The target is a protein from Gammaproteobacteria related to methylated-DNA-protein-cysteine methyltransferase. The site lies near its C-terminus, on two helical segments and the loop between them.

Target sequence: MQDEHKQRLFTLIGGIPAGKVAAYGQLADLAGLPRQARAVGRLLKELPKSSTLPWYRVVNSQGKISFPYGSQKYTEQKTRLQMEGVIFIKDKINMRVYQWA

Starting minibinder, 93 residues: NNDNAPPVEVVLIIRGGRTTLRALSSEHAEEAFAAARAQIRKYRKTMRAALRELIAKARTNPKKELVIRMVFKFMGGEWKIVSLEVELRPAQQ

A model of the two together, with the target as the first chain:
Amino acid sequence: MQDEHKQRLFTLIGGIPAGKVAAYGQLADLAGLPRQARAVGRLLKELPKSSTLPWYRVVNSQGKISFPYGSQKYTEQKTRLQMEGVIFIKDKINMRVYQWA
Amino acid sequence: NNDNAPPVEVVLIIRGGRTTLRALSSEHAEEAFAAARAQIRKYRKTMRAALRELIAKARTNPKKELVIRMVFKFMGGEWKIVSLEVELRPAQQ
């Protein structure tokens, strides 16, 4: 991924409001990387631990967390979203209500 | 000083025309109620939209109730929500 696309993705992800979420494919499309949702996922995995980027506001298009159920990352992401008022029903977020823009 | 206080669970129950709030511990119950009411007030529109169909089922089916379980932990000088779980279940007596 070129640095220009990385910077666009960082700007987009940093702009997701508290209490809203974005899908991987949504962010890829907005950054000029159509059909490259996996590239967004890889970028988020490469973030340093000191990053303040709201990685936890990114979910899949079905409104589900992509980490394995019950893993440390899964639980952290779910808790952070719940703290921002996001409601999960059977591990899914209602994307009609919570998806950004 | 609540820095070491155990988490407190507050349950919102919607059943028919009634909505009730219950704390599952008497210690810090009034503070937990205040935190729960603030959470509900802050996110009222999105909670109603997200739960619209479940709320409708709970209000119209006397055999069902909607339960919203909130857990609060004292963090950084205030009670913060750390879990919110939702269940439509058989009404209990």
């Amino acid at each position: 991924m070129q640095d220009e696309h990385k910077q666009r993705l960082f700007t987009l992800i940093g702009g997701i409001p508290a209490g809203k979420v974005a899908a991987y494919g949504q962010l890829a499309d907005l950054a000029g990387l159509p059909r490259q949702a996996r590239a967004v996922g890889r970028l988020l995995k490469e973030l340093p631990k000191s990053s303040t980027l709201p990685w936890y506001r990114v979910v899949n298009s079905q409104g589900k967390i992509s980490f394995p159920y019950g893993s440390q990352k899964y639980t952290e992401q779910k808790t952070r979203l719940q703290m921002e008022g996001v409601i999960f029903i059977k591990d899914k977020i209602n994307m009609r209500v919570y998806q950004w823009a | 000083n609540n820095d070491n206080a155990p988490p407190v669970e507050v349950v919102l129950i919607i059943r028919g025309g009634r909505t009730t709030l219950r704390a599952l511990s008497s210690e810090h119950a009034e503070e937990a109620f205040a935190a729960a009411r603030a959470q509900i007030r802050k996110y009222r529109k999105t909670m109603r939209a997200a739960l619209r169909e479940l709320i409708a089922k709970a209000r119209t089916n006397p055999k069902k109730e909607l339960v919203i379980r909130m857990v609060f932990k004292f963090m950084g000088g205030e009670w913060k929500i750390v879990s919110l779980e939702v269940e439509l279940r058989p009404a209990q007596q």

The binder's first helix lay against target Glu84, Gly85, Ile87, Ile89, Val97 and Tyr98, while its fourth strand met Lys78, Gln82, Met83 and Ile87. All structures and effects on binding described here were predicted by computer, not measured.

## Round 1: Ile81Tyr

Ile81Tyr, in the binder's fourth strand, was predicted to bind far worse. Isoleucine had rested against target Met83. Tyrosine reached Gln82 as well, and binder Ala50 gained contact with target Ile87, but binder Glu85 lost its hydrogen bond to Gln82 and binder Thr46 left target Val97. The larger ring may have unsettled the fit.

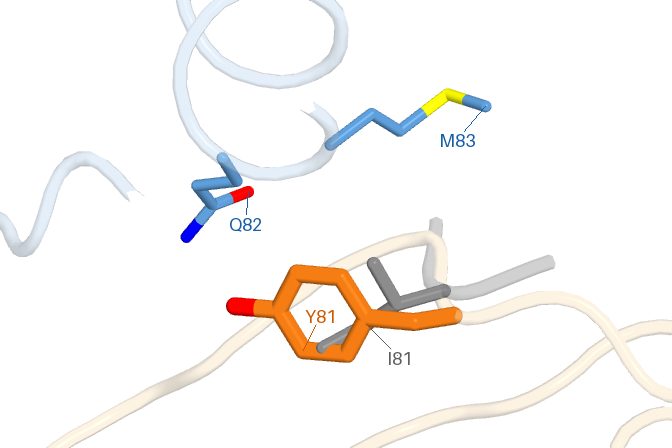
Ile81Tyr, with the old side chain in gray, the new one in orange, and target Gln82 and Met83 in blue. Throughout, dashed lines are the polar contacts of just the one model drawn; some don't hold up in repeat predictions, and the text doesn't count them.

## Round 2: Thr46Val

Thr46Val, in the first helix, brought a large predicted loss. Threonine had sat against target Val97 and Tyr98, whereas the variant could not be placed reliably. Valine is similar in size but lacks the hydroxyl; the contacts did not explain its failure.

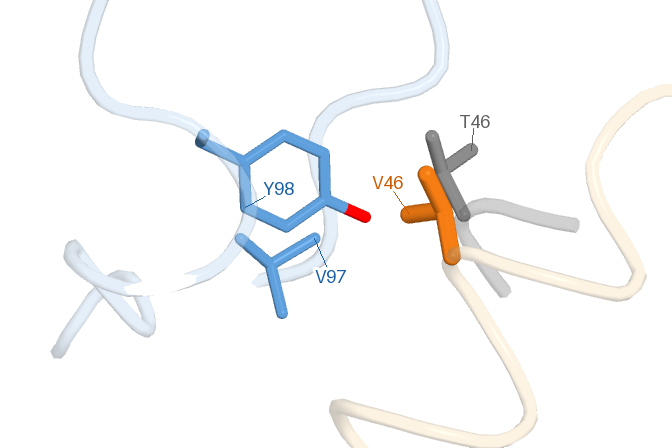
Thr46Val beside target Val97 and Tyr98.

## Round 3: Asn1Ser

Asn1Ser left predicted binding about the same and was not kept. Neither residue, at the binder's N-terminal tip, made lasting contact with the target.

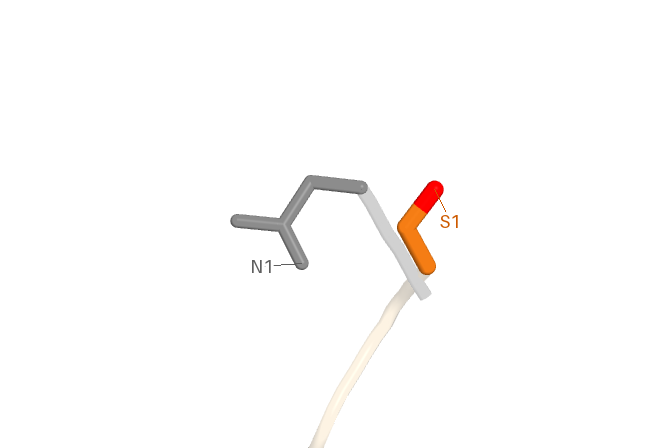
Asn1Ser, with no target residue close enough to draw.

## Round 4: Leu54Asp

With Leu54Asp in the first helix, the design was predicted to bind worse. Leucine had lain against target Ile89, which aspartate only grazed. A short, charged side chain probably suited this hydrophobic partner poorly, and a new contact between binder Ala50 and target Ile87 did not compensate.

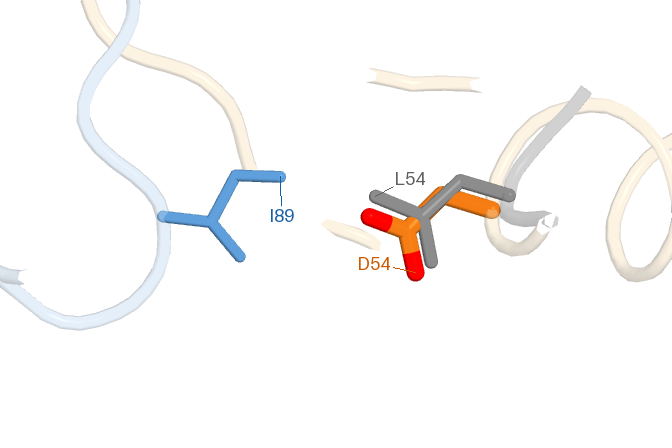
Leu54Asp next to target Ile89.

## Round 5: Gln39Ile

The helix substitution Gln39Ile made little predicted difference. Glutamine had only brushed target Gln82 and Gly85, and isoleucine found no steady partner. Farther along, binder Ala50 gained target Ile87 while binder Leu51 lost target Ile89.

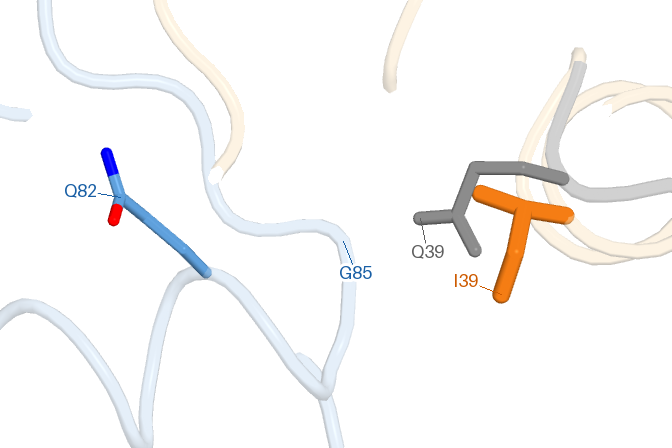
Gln39Ile with target Gln82 and Gly85.

## Round 6: Arg52Lys

Arg52Lys, also in the helix, was predicted to bind about as well as the parent sequence. Arginine had been near the like charge of target Arg96; lysine, still positive, made no consistent contact. Binder Ala50 again met target Ile87, but neither change seemed to matter much.

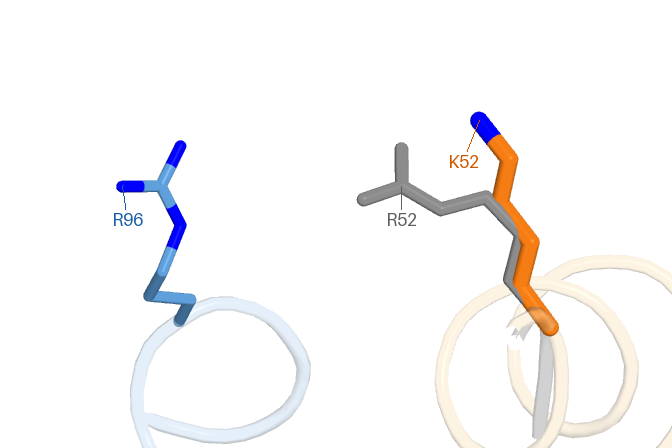
Arg52Lys and target Arg96.

## Round 7: Val82Ser

A predicted loss followed Val82Ser in the fourth strand. Valine had lightly touched target Thr79, Gln82 and Met83, and serine kept only the first two. The missing nonpolar contact may have mattered, as may serine's weaker preference for strands.

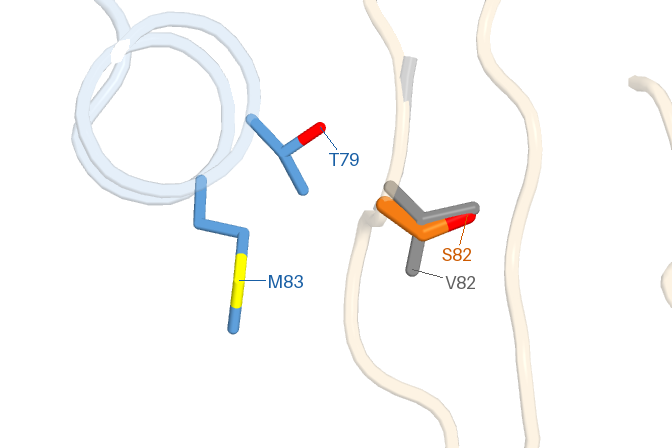
Val82Ser near target Thr79 and Met83.

## Round 8: Glu85Asn

Glu85Asn, in the same strand, was predicted to bind far worse. Glutamate had formed a salt bridge with target Lys78 and a hydrogen bond with Gln82, and the variant gave no trustworthy arrangement of the complex. Shorter, neutral asparagine cannot form that salt bridge, a likely cause. The starting design remained the parent sequence.

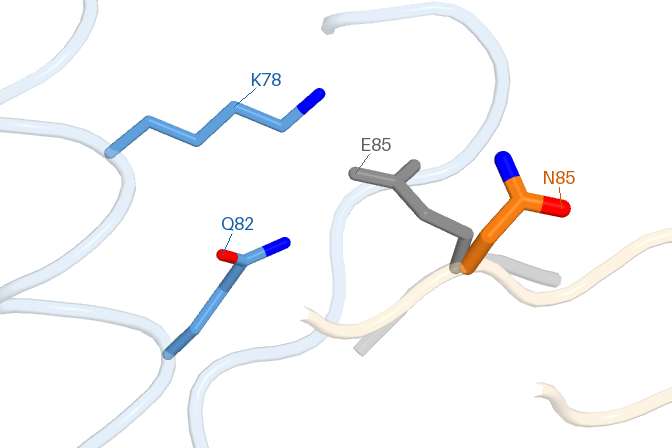
Glu85Asn laid onto the parent's pose, with target Lys78 and Gln82.

## Round 9: Lys57Glu

Lys57Glu, in the first helix, gave a predicted gain and entered the parent sequence. Neither residue steadily touched the target, and binder Glu85 lost its hydrogen bond to target Gln82, so the contacts did not explain the result. The charge reversal may have acted at longer range or within the binder.

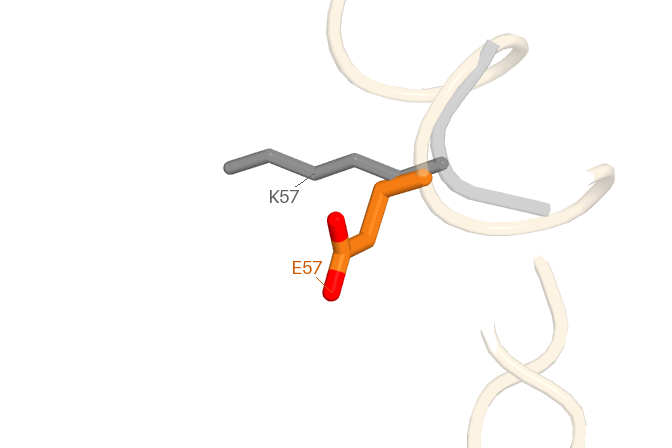
Lys57Glu, with no target residue near enough to show.

## Round 10: Tyr43His

Tyr43His, in the same helix, was predicted to bind better and was carried forward. Tyrosine had contacted target Glu84 and Gly85 and hydrogen-bonded to the Glu84 backbone; histidine kept only Gly85. Elsewhere, binder Leu84 settled against target Ile87, binder Glu85 recovered its bond to target Gln82, and binder Lys80 lost contact with target Met83. The smaller ring perhaps let the strand sit more favorably.

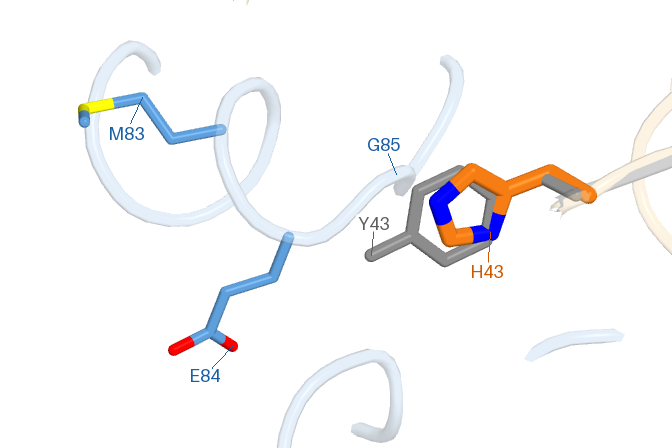
Tyr43His alongside target Met83, Glu84 and Gly85.

## Round 11: Ser83Asn

Predicted binding held level with the strand substitution Ser83Asn, which was not adopted. Both residues merely skimmed target Gln82. Binder Glu85 lost its hydrogen bond to that glutamine, again suggesting that this bond was dispensable.

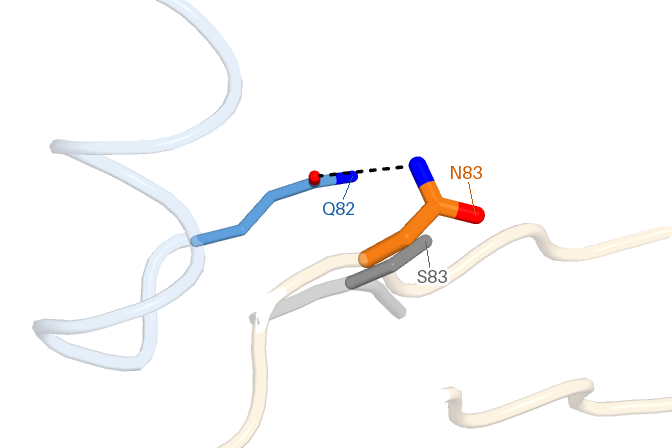
Ser83Asn beside target Gln82.

## Round 12: His43Ile

His43Ile produced a predicted loss, so histidine stayed. Its ring had rested on target Gly85, whereas isoleucine made only glancing contact with Gly85 and Ile87. A flat ring may fit the exposed backbone at a glycine better than a branched side chain does.

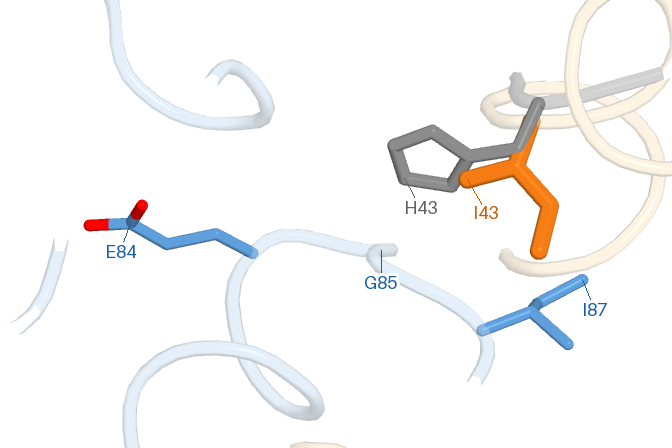
His43Ile with target Glu84, Gly85 and Ile87.

## Round 13: Leu84Ser

Leu84Ser, in the fourth strand, was predicted to be roughly neutral, and leucine was retained. Serine gave up the contact with target Ile87 but preserved the backbone hydrogen bond to Gln82. The main chain appeared to count for more than the side chain here.

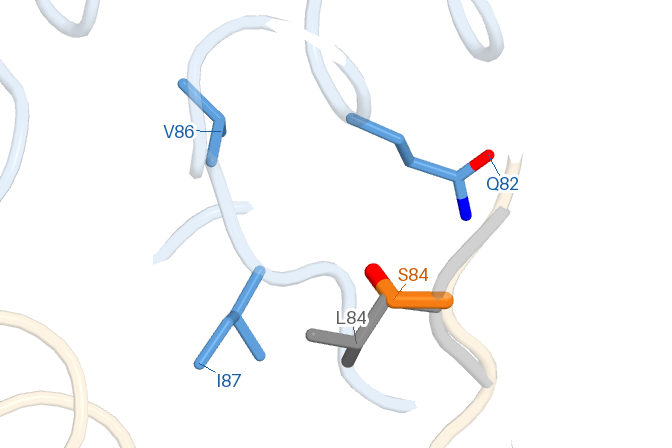
Leu84Ser near target Gln82, Val86 and Ile87.

## Round 14: Met47Trp

Met47Trp, in the first helix, brought a predicted gain and joined the parent sequence. Tryptophan kept methionine's contact with target Ile87 and added a hydrogen bond to the Gly85 backbone. Binder Leu84 also gained target Gln82 and Gly85, though binder Thr46 lost target Tyr98. The indole probably suited this loop by offering both a nonpolar face and an NH donor.

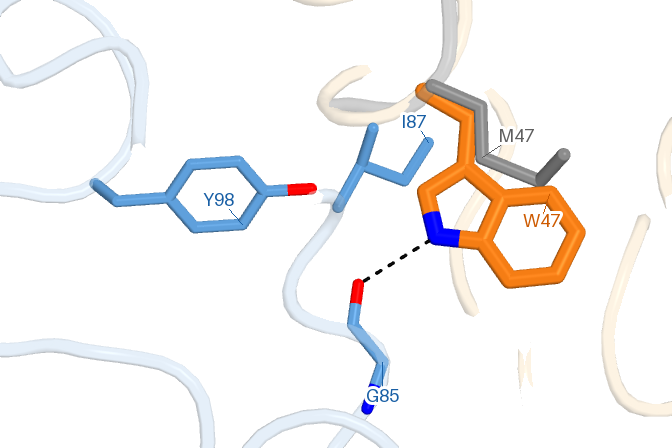
Met47Trp among target Gly85, Ile87 and Tyr98.

## Round 15: Ala50Ile

The helix variant Ala50Ile was predicted to bind worse. Isoleucine touched the same target residues as alanine: Ile87, Val97 and Tyr98. However, binder Ala49 lost Val97, and binder Leu51 and Leu54 both lost target Ile89, as though the added bulk had propped the helix away.

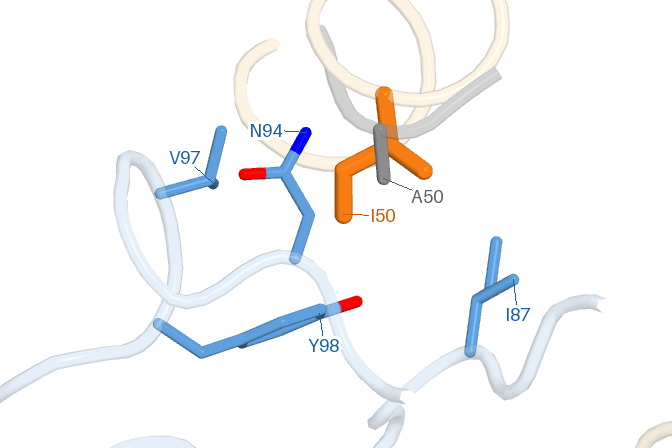
Ala50Ile with target Ile87, Asn94, Val97 and Tyr98.

## Round 16: Thr46Leu

Thr46Leu left predicted binding essentially unchanged and was not kept. Threonine now touched only target Val97, while leucine reached Tyr98 too. Binder Leu51 lost target Ile89, possibly offsetting that addition. In this parent sequence, at least, the hydroxyl seemed unnecessary.

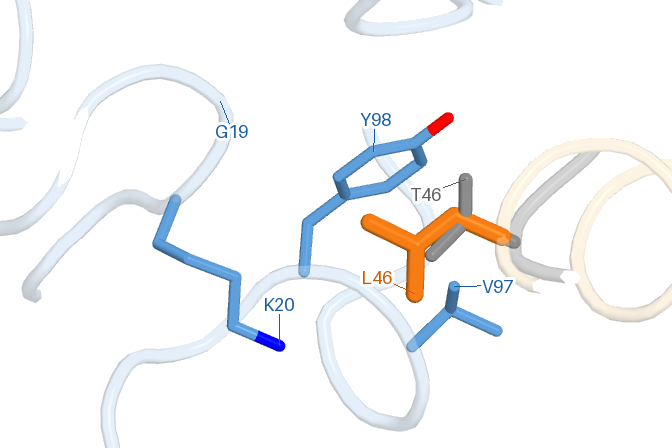
Thr46Leu near target Gly19, Lys20, Val97 and Tyr98.

## Round 17: Thr46Trp

Thr46Trp led to a large predicted loss. Threonine had contacted target Val97, but the variant had no dependable placement. Tryptophan may have been too bulky, although size alone could not explain why leucine was tolerated and the smaller valine, in an earlier parent sequence, was not.

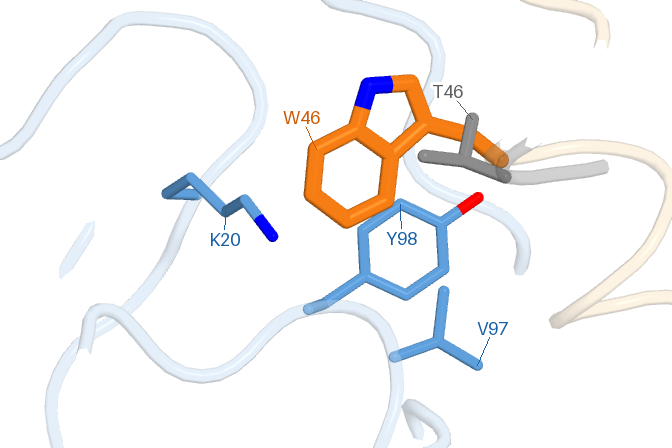
Thr46Trp laid onto the parent's pose, with target Lys20, Val97 and Tyr98.

## The resulting design

The best design was Tyr43His/Met47Trp/Lys57Glu, from round 14. It was predicted to bind far better than the start, with a confidently modelled interface.

Final sequence: NNDNAPPVEVVLIIRGGRTTLRALSSEHAEEAFAAARAQIRKHRKTWRAALRELIAEARTNPKKELVIRMVFKFMGGEWKIVSLEVELRPAQQ

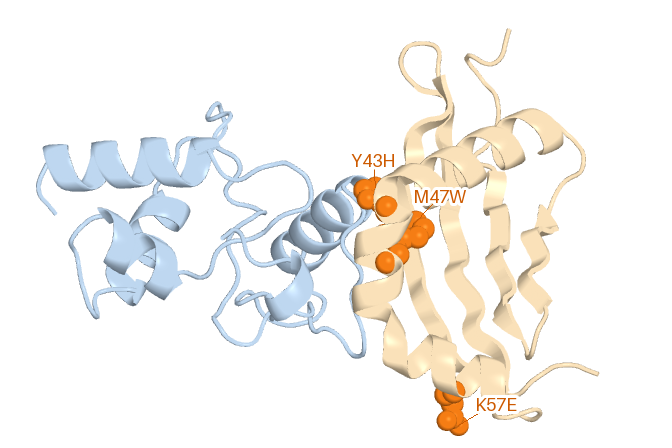
The final complex, with the target in pale blue, the binder in pale orange and the Tyr43His/Met47Trp/Lys57Glu side chains as orange spheres.

## What the target wants

The predictions favor a helix lying close against target Ile87, Ile89, Val97 and Tyr98. On the binder, that means tryptophan at 47 to cover Ile87 and bond to the Gly85 backbone, a small residue at 50, and nonpolar neighbors such as Ala49, Leu51 and Leu54. Histidine is preferred at 43, threonine or leucine serves at 46, and glutamate beats lysine at 57 despite having no steady contact.

Along the binder's strand, they favor glutamate at 85 for target Lys78, isoleucine at 81 for target Met83, and valine at 82. Binder position 84 supplies a backbone hydrogen bond to target Gln82 with either leucine or serine.

The largest predicted losses argue against tyrosine at binder position 81, asparagine at 85, and valine or tryptophan at 46. Smaller but clear ones argue against isoleucine at 43 or 50, aspartate at 54, and serine at 82.